Q: What chemical problem does this site pose? The target is the pre-rRNA-processing protein TSR2 homolog from Ovalentaria, possibly one domain of it.
Target sequence: MAAAAASREIFTEGVRAVLHTWPVLQIAVDNGFGGVYGQQKADWIVDVVQQYFHDNADLQQYEVEDFIAELMDQEFNTVVDDGSLPQVSISLLQMFSQWQQGALEQLKHTINTLTQNKSQRAKVTAQPTQSDEESDGETQVRLT
The binder is a nanobody, numbered sequentially along the chain.
Starting binder sequence: EVQLVESGGGLVQAGGSLRLSCVASGIKLGYYALAWYRQPPGNERDWVATIRIITTDYADSVKGRFTVSRDNAKNTLYLQMNSLEPEDTATYYCWDRKRNIWGQGTLVTVSS

Backbone model:
């Protein structure tokens, strides 16, 4: 009870670790797909995702996948199609479960393992996407 | 049946304010991107603003005067329009980007 209430920030750092070592997000920011605020959006997405978990009970993997996919589409004009989304979603759910159970040392270990294993940059394979010219004029990029 | 219904349009003097609403039925607006467009009389439909999960973007012509917000509990998208000018006269539409669904529009007339 007290450990879970005192450690919400540890879950936020877990979300940061997952998202900021996720090659899809790194590529989107590096290539300007988020626009002039791309790096700021990458910081803001951490807070939005952690709040999503706190605001919604009993999230299933497909719901987390859909939410992250919507964030990438809406904020970075990026379609995630490289197969990485399930594992990102599982990692987030695992960390939230650990946080809810007060398993904070286990959560810290999960964060450390994730950050130690993420050093490879995904290859950017730009494919033409159909843009919606009647919307805000954005061009989508598919990452595979 | 899925519908987006705009309301709140009307006649207003230049310098005035209006608040438009877009109520969805048959779908949950949730976290999907939504936009406001407007069509001035005899002209093409122009983008006004887009609200996303994290960011909101505005056309340069309305920045600082218009504000978009949403209330998911009421399944409603809002457009607060301040400091209205005669060139803001148009039929205003809401649009669900992902599903490509348009409302029927609400007319705003700004008199000088």
């Amino acid at each position: 009870m007290a450990a879970a209430a005192a450690s919400r920030e540890i879950f936020t750092e877990g979300v940061r670790a997952v998202l900021h070592t996720w090659p899809v997000l790194q590529i989107a920011v590096d290539n300007g797909f988020g626009g002039v605020y791309g790096q700021q959006k990458a910081d803001w997405i951490v807070d939005v995702v952690q709040q999503y978990f706190h605001d919604n009970a009993d999230l299933q993997q497909y719901e987390v996948e859909d939410f992250i996919a919507e964030l990438m589409d809406q904020e970075f004009n990026t379609v995630v199609d490289d197969g990485s989304l399930p594992q990102v979603s599982i990692s987030l759910l695992q960390m939230f479960s650990q946080w809810q159970q007060g398993a904070l040392e286990q959560l810290k270990h999960t964060i450390n393992t994730l950050t130690q294993n993420k050093s490879q940059r995904a290859k950017v394979t730009a494919q033409p996407t159909q843009s919606d010219e009647e919307s805000d004029g954005e061009t989508q990029v598919r990452l595979t | 049946e899925v519908q987006l219904v705009e309301s709140g349009g009307g006649l207003v003097q230049a310098g005035g304010s209006l608040r438009l609403s877009c109520v969805a039925s048959g779908i949950k607006l949730g976290y999907y991107a939504l936009a406001w467009y407007r069509q001035p009389p005899g002209n093409e439909r122009d983008w006004v603003a887009t609200i996303r999960i994290i960011t909101t973007d505005y056309a340069d012509s309305v920045k600082g005067r218009f504000t978009v917000s949403r209330d998911n509990a009421k399944n409603t998208l809002y457009l607060q329009m301040n400091s209205l000018e005669p060139e803001d006269t148009a039929t205003y539409y809401c649009w669900d980007r992902k599903r490509n669904i348009w409302g029927q529009g609400t007319l705003v007339t700004v008199s000088s």

A: The site mixes grease and acid. Target helices offer W44, I45, V48, F67 and L71, but acids D66, E70, D73 and E75 sit among them, with D136 and E138 on a nearby loop. A binder must bury hydrophobic surface while answering all that negative charge. Every structure and every effect on binding discussed here is computed, read from a structure prediction model's scoring of the interface, not measured.

Q: The starting design is the first reference. In its CDR2, R52 lies against target Q74 and E75 and forms a salt bridge with E138. What does R52G do?

A: It is predicted to weaken binding sharply, so R52 stays. The model finds no docking it trusts for G52, so there are no new contacts to read. Glycine has no side chain, and the likely cost is the lost positive charge facing acids.

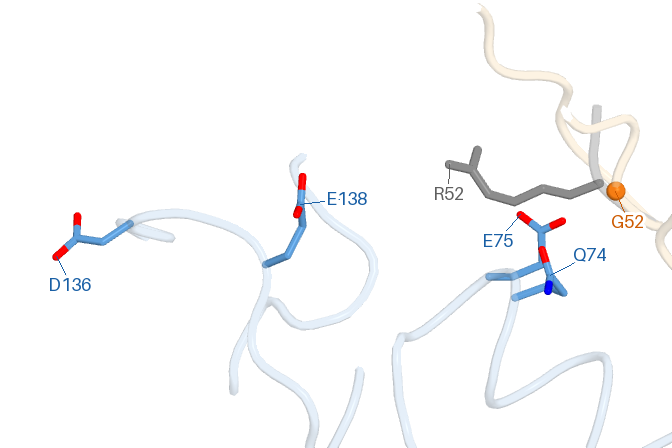
R52G in close-up, with the old side chain gray, the new one orange and target residues Q74, E75, D136 and E138 blue. Here and below, any dashes link polar atoms that lie close in one sampled model; only those that persist from model to model count as bonds in the text.

Q: Next along CDR2, I54 nestles among target W44, I45, V48, L71 and E75, and its backbone hydrogen-bonds to E75. What about I54P?

A: P54 is expected to be a much weaker binder, and the reference keeps I54. Again the model settles on no reliable pose. Proline's rigid ring restricts the backbone and limits its hydrogen bonding, which may be the problem here.

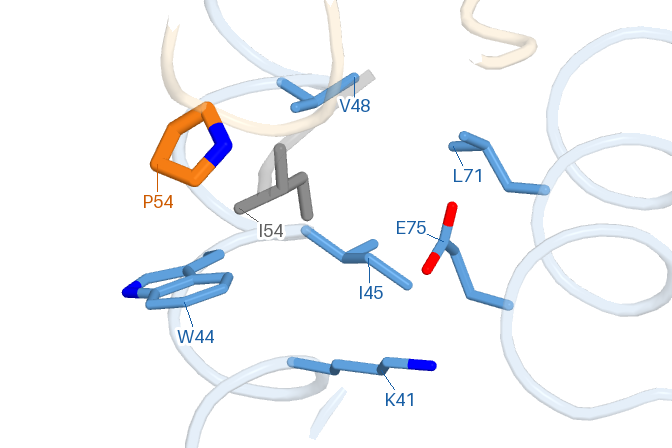
I54P in close-up, with target residues K41, W44, I45, V48, L71 and E75.

Q: And I54W, at the same position with the same starting contacts?

A: This change outperforms the reference in silico and is carried forward, so the reference now has W54. The indole rests against K41, W44, I45, V48 and E75, giving up L71. The whole pose shifts: the Y31 side chain gains hydrogen bonds to the backbone of Q51 and Y52, while R52 loses touch with Q74 and I53 with F67. A large aromatic side chain probably suits this greasy patch, though the shift may contribute too.

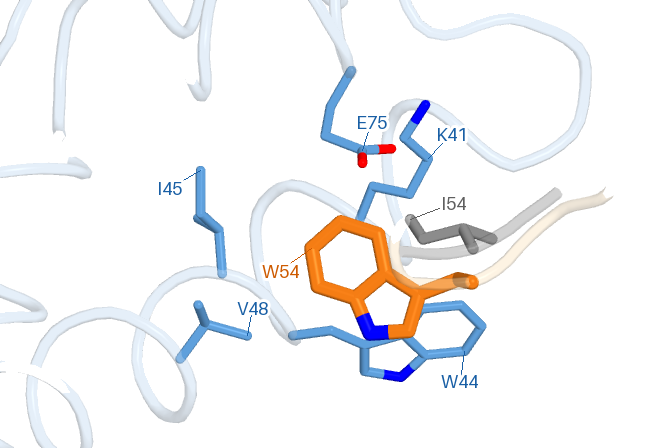
I54W in close-up, the old binder laid onto the new pose, with target residues K41, W44, I45, V48 and E75.

Q: Turning to CDR3, R97 makes a salt bridge with target D73. What follows from R97D?

A: Predicted binding is much weaker, and R97 remains. No dependable pose emerges for D97. The simplest inference is charge: an acid replaces a base opposite D73, so attraction becomes repulsion.

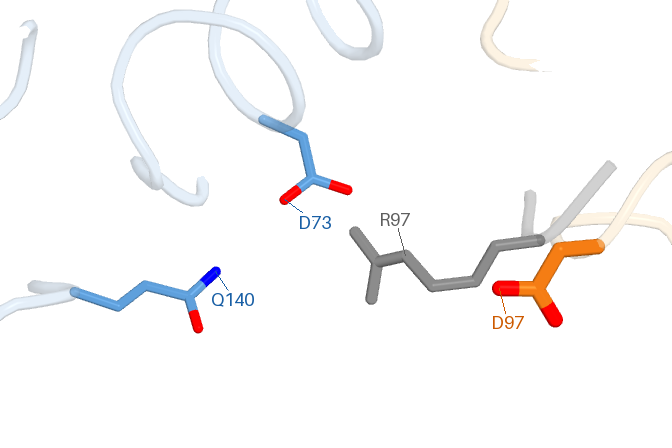
R97D in close-up, with target residues D73 and Q140.

Q: Its neighbor K98 lies along target E70. How does K98F fare?

A: It underperforms the reference by a wide margin in silico, so K98 is kept. The model cannot place this variant with confidence. Phenylalanine brings bulk but no charge, and near E70 the missing positive charge is a plausible cause.

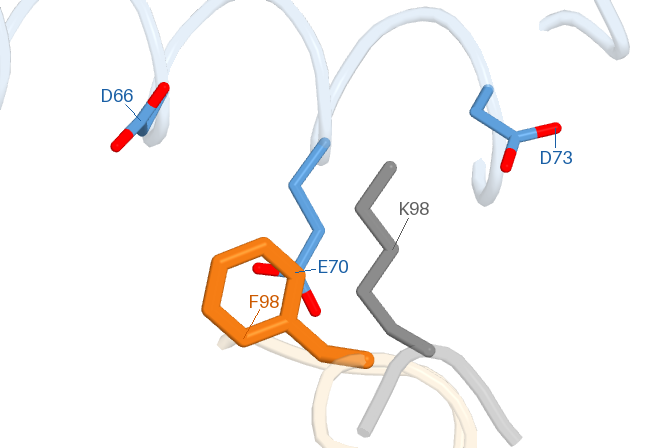
K98F in close-up, the variant laid onto the earlier design's pose, with target residues D66, E70 and D73.

Q: T50, in CDR2, has no steady contact with the target. Does T50I matter?

A: It does: the change is predicted to diminish binding greatly, and T50 stays. I50 makes no steady target contact either. The pose moves, and the salt bridge to E70 passes from R99 to R97. That swap doesn't explain so large a drop, and the contacts offer no clear reason.

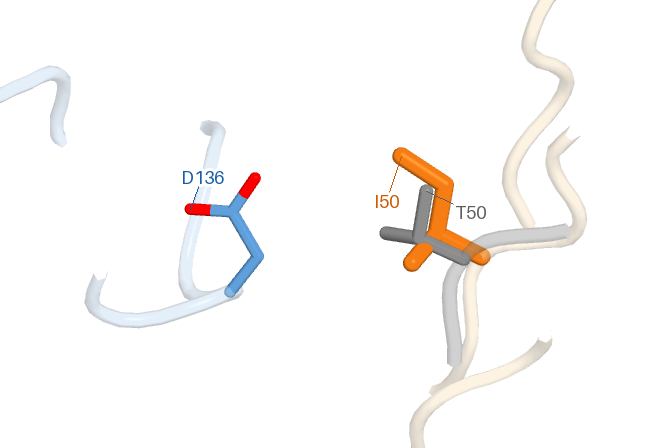
T50I in close-up, with target residue D136.

Q: In CDR1, Y32 sits against target F67 and E70. What happens with Y32D?

A: D32 is expected to be a far weaker binder, leaving Y32 in place. The new acid sits near E70, another acid. As the pose shifts, Y31 loses V48 and its hydrogen bonds to the backbone of Q51 and Y52, although I53 gains contacts with E70 and L71 and a backbone hydrogen bond to Q74. Lost aromatic surface and charge repulsion both fit the result.

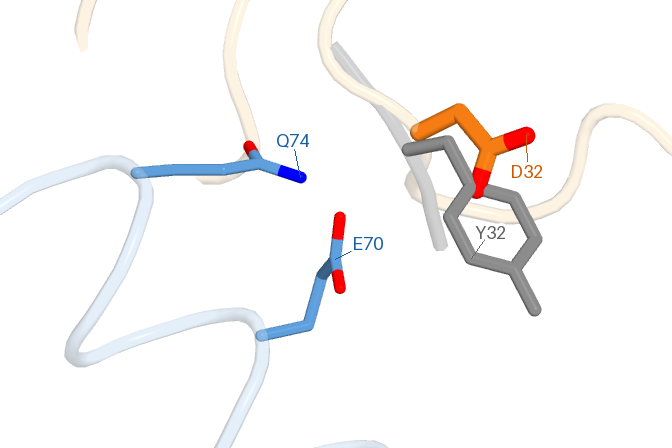
Y32D in close-up, the old binder laid onto the new pose, with target residues E70 and Q74.

Q: Y32N tries a polar side chain without the charge, in place of the same contacts with F67 and E70. Is that different?

A: Not by much: predicted binding is again far weaker, and Y32 stays. N32 only grazes E70 and Q74. Y31 loses the same contacts as with D32, while R52 reaches Q74 and I53 reaches L71. Since asparagine is neutral, repulsion cannot be the whole story; the missing aromatic ring is the likelier common factor.

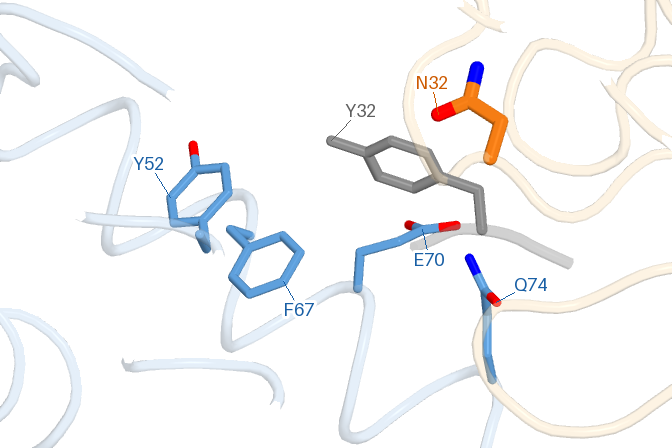
Y32N in close-up, with target residues Y52, F67, E70 and Q74.

Q: A33, also in CDR1, touches target Q74 with its small side chain and hydrogen-bonds to it through its backbone. What does A33G do?

A: The change is predicted to weaken binding severely, so A33 is retained. No credible pose comes out of the model. Glycine drops the methyl group and makes the backbone more flexible, which might disturb the pairing with Q74.

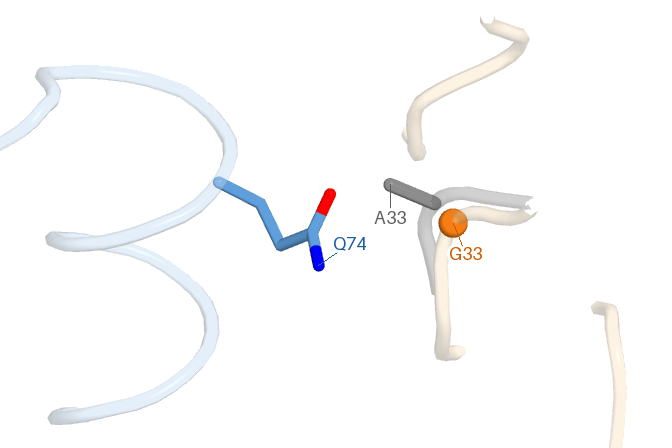
A33G in close-up, with target residue Q74.

Q: Back in CDR2, I53 rests on target V48 and E75, with a backbone hydrogen bond to E75. How about I53P?

A: P53 is expected to be a much weaker binder, and the reference is unchanged. P53 touches W44 and L71 instead, and its bond to E75 is gone. So are the backbone hydrogen bonds from Y31 and A33 to Q74. K28 gains one to N56, and R52 meets Q74, while W54 trades I45 for Q40. Proline's restricted backbone is a reasonable suspect.

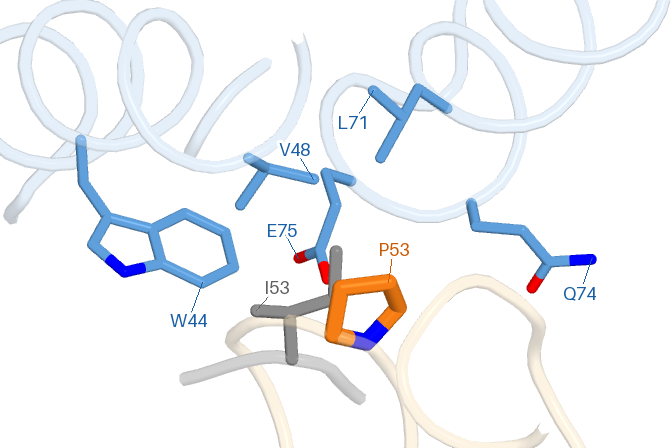
I53P in close-up, with target residues W44, V48, L71, Q74 and E75.

Q: I53Y keeps an ordinary backbone but enlarges the side chain that meets V48 and E75. Does it do better?

A: It also falls far below the reference in silico, so I53 holds its place. The predicted docking is too uncertain to describe. Tyrosine is bulkier and more polar than isoleucine, and may simply not fit.

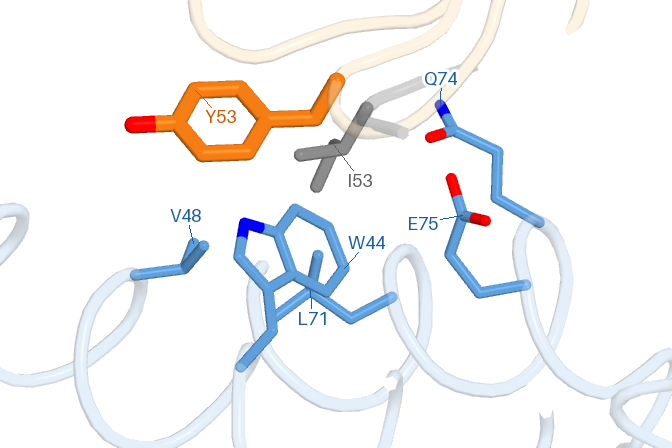
I53Y in close-up, with target residues W44, V48, L71, Q74 and E75.

Q: W54 now covers target K41, W44, I45, V48 and E75. What does W54Y change?

A: Predicted binding is weaker, though without the collapse seen in many other rounds, and W54 stays. Y54 keeps only W44 and V48. Its smaller aromatic surface probably covers less of the patch.

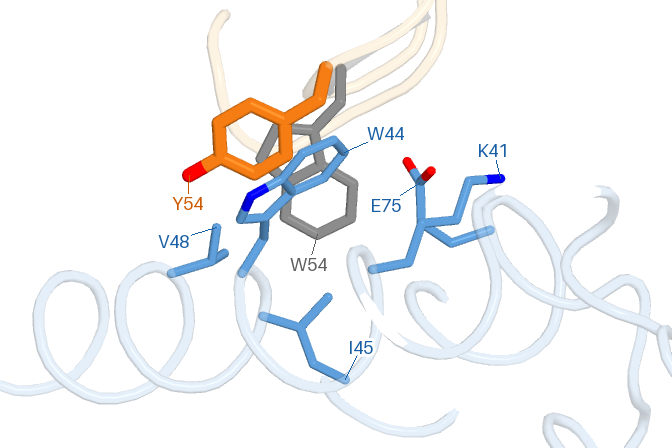
W54Y in close-up, with target residues K41, W44, I45, V48 and E75.

Q: Y32R puts a positive charge where Y32 meets F67 and E70. Does the nearby acid reward it?

A: No: the change is predicted to diminish binding heavily, and Y32 remains. Yet R32 still touches F67 and E70, adds a salt bridge with E70 and hydrogen-bonds to Y52. Meanwhile the pose shifts and Y31 loses its hydrogen bonds to the backbone of Q51 and Y52, as with D32 and N32. The added charge apparently doesn't make up for the lost tyrosine.

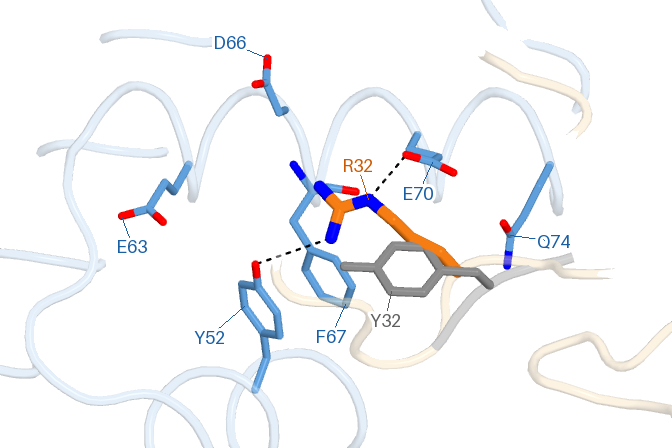
Y32R in close-up, with target residues Y52, E63, D66, F67, E70 and Q74.

Q: R99, in CDR3, forms a salt bridge with target E70. What does reversing its charge with R99E do?

A: It is predicted to strengthen binding, and the reference now carries E99 alongside W54. E99 has no steady target contact. Instead R97 forms a salt bridge with E70 and touches Q74, while K28 hydrogen-bonds to N56. R97 seems to take over the role of R99, but why the result is better, not merely equal, isn't settled by the contacts.

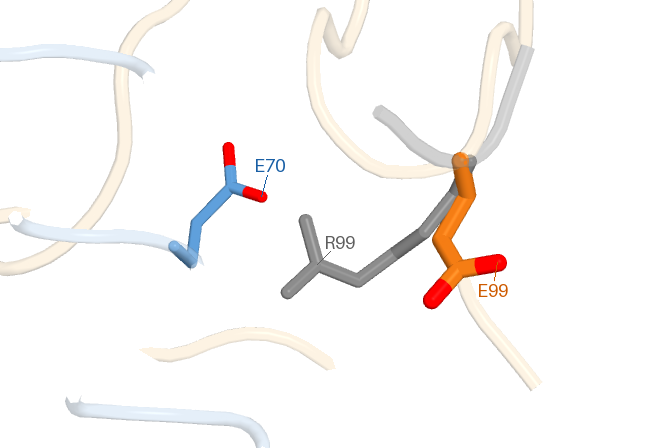
R99E in close-up, with target residue E70.

Q: D57, in CDR2, sits near target D136 and E138, acid facing acid. Does D57Y relieve that?

A: Removing the charge doesn't pay: Y57 is expected to be a weaker binder, and D57 stays. The tyrosine lies against E134, but K28 loses its hydrogen bond to N56 and R52 its contact with E75. Those losses may outweigh the relief.

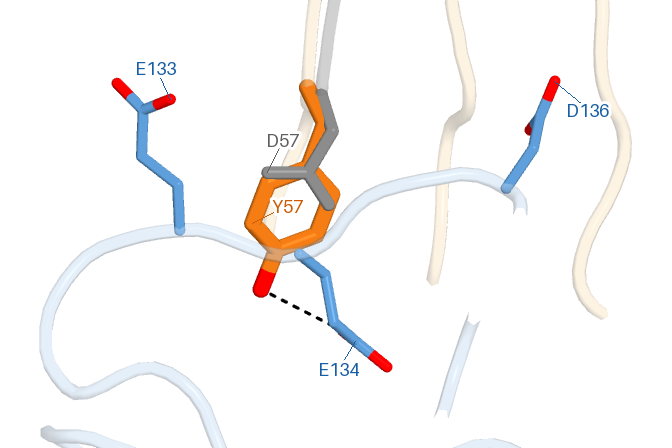
D57Y in close-up, with target residues E133, E134 and D136.

Q: Which design is best overall, then?

A: The one with I54W and R99E, expected to be a much stronger binder than the starting design. Whether it really binds is unknown.
Final binder sequence: EVQLVESGGGLVQAGGSLRLSCVASGIKLGYYALAWYRQPPGNERDWVATIRIWTTDYADSVKGRFTVSRDNAKNTLYLQMNSLEPEDTATYYCWDRKENIWGQGTLVTVSS

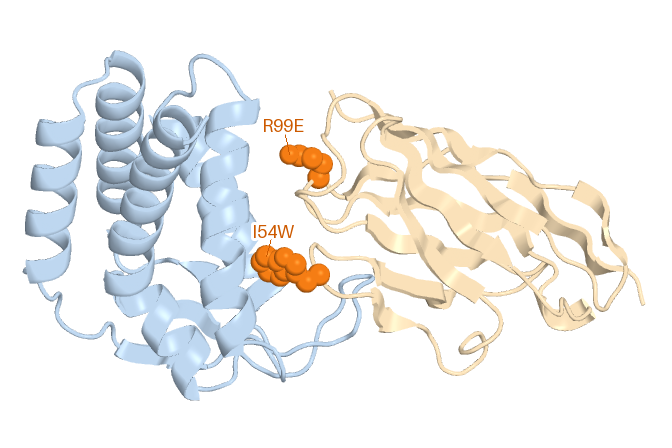
The whole final complex, target pale blue and binder pale orange, with the side chains that differ from the start as orange spheres.

Q: What does this target want from a binder?

A: The predictions favor a broad aromatic at binder position 54, against target W44, I45 and V48: tryptophan beats both isoleucine and tyrosine, and proline fails. Beside it, isoleucine at 53 is preferred over proline or tyrosine. In CDR1, Y32 should stay aromatic, since acidic, neutral polar and basic replacements all do badly, and A33 should not become glycine.

Positive charge is favored at particular places, not everywhere. R52 faces E75 and D136, R97 bridges E70 and D73, and K98 bridges D66; the one replacement tried at each is predicted to be costly. At 99, however, glutamate outranks arginine, with R97 serving E70. D57 is favored over tyrosine despite its acidic neighbors, and T50 over isoleucine for reasons the contacts don't show. The things to avoid are proline in the 53–54 stretch, an acid at 97, and trading Y32 for charge alone.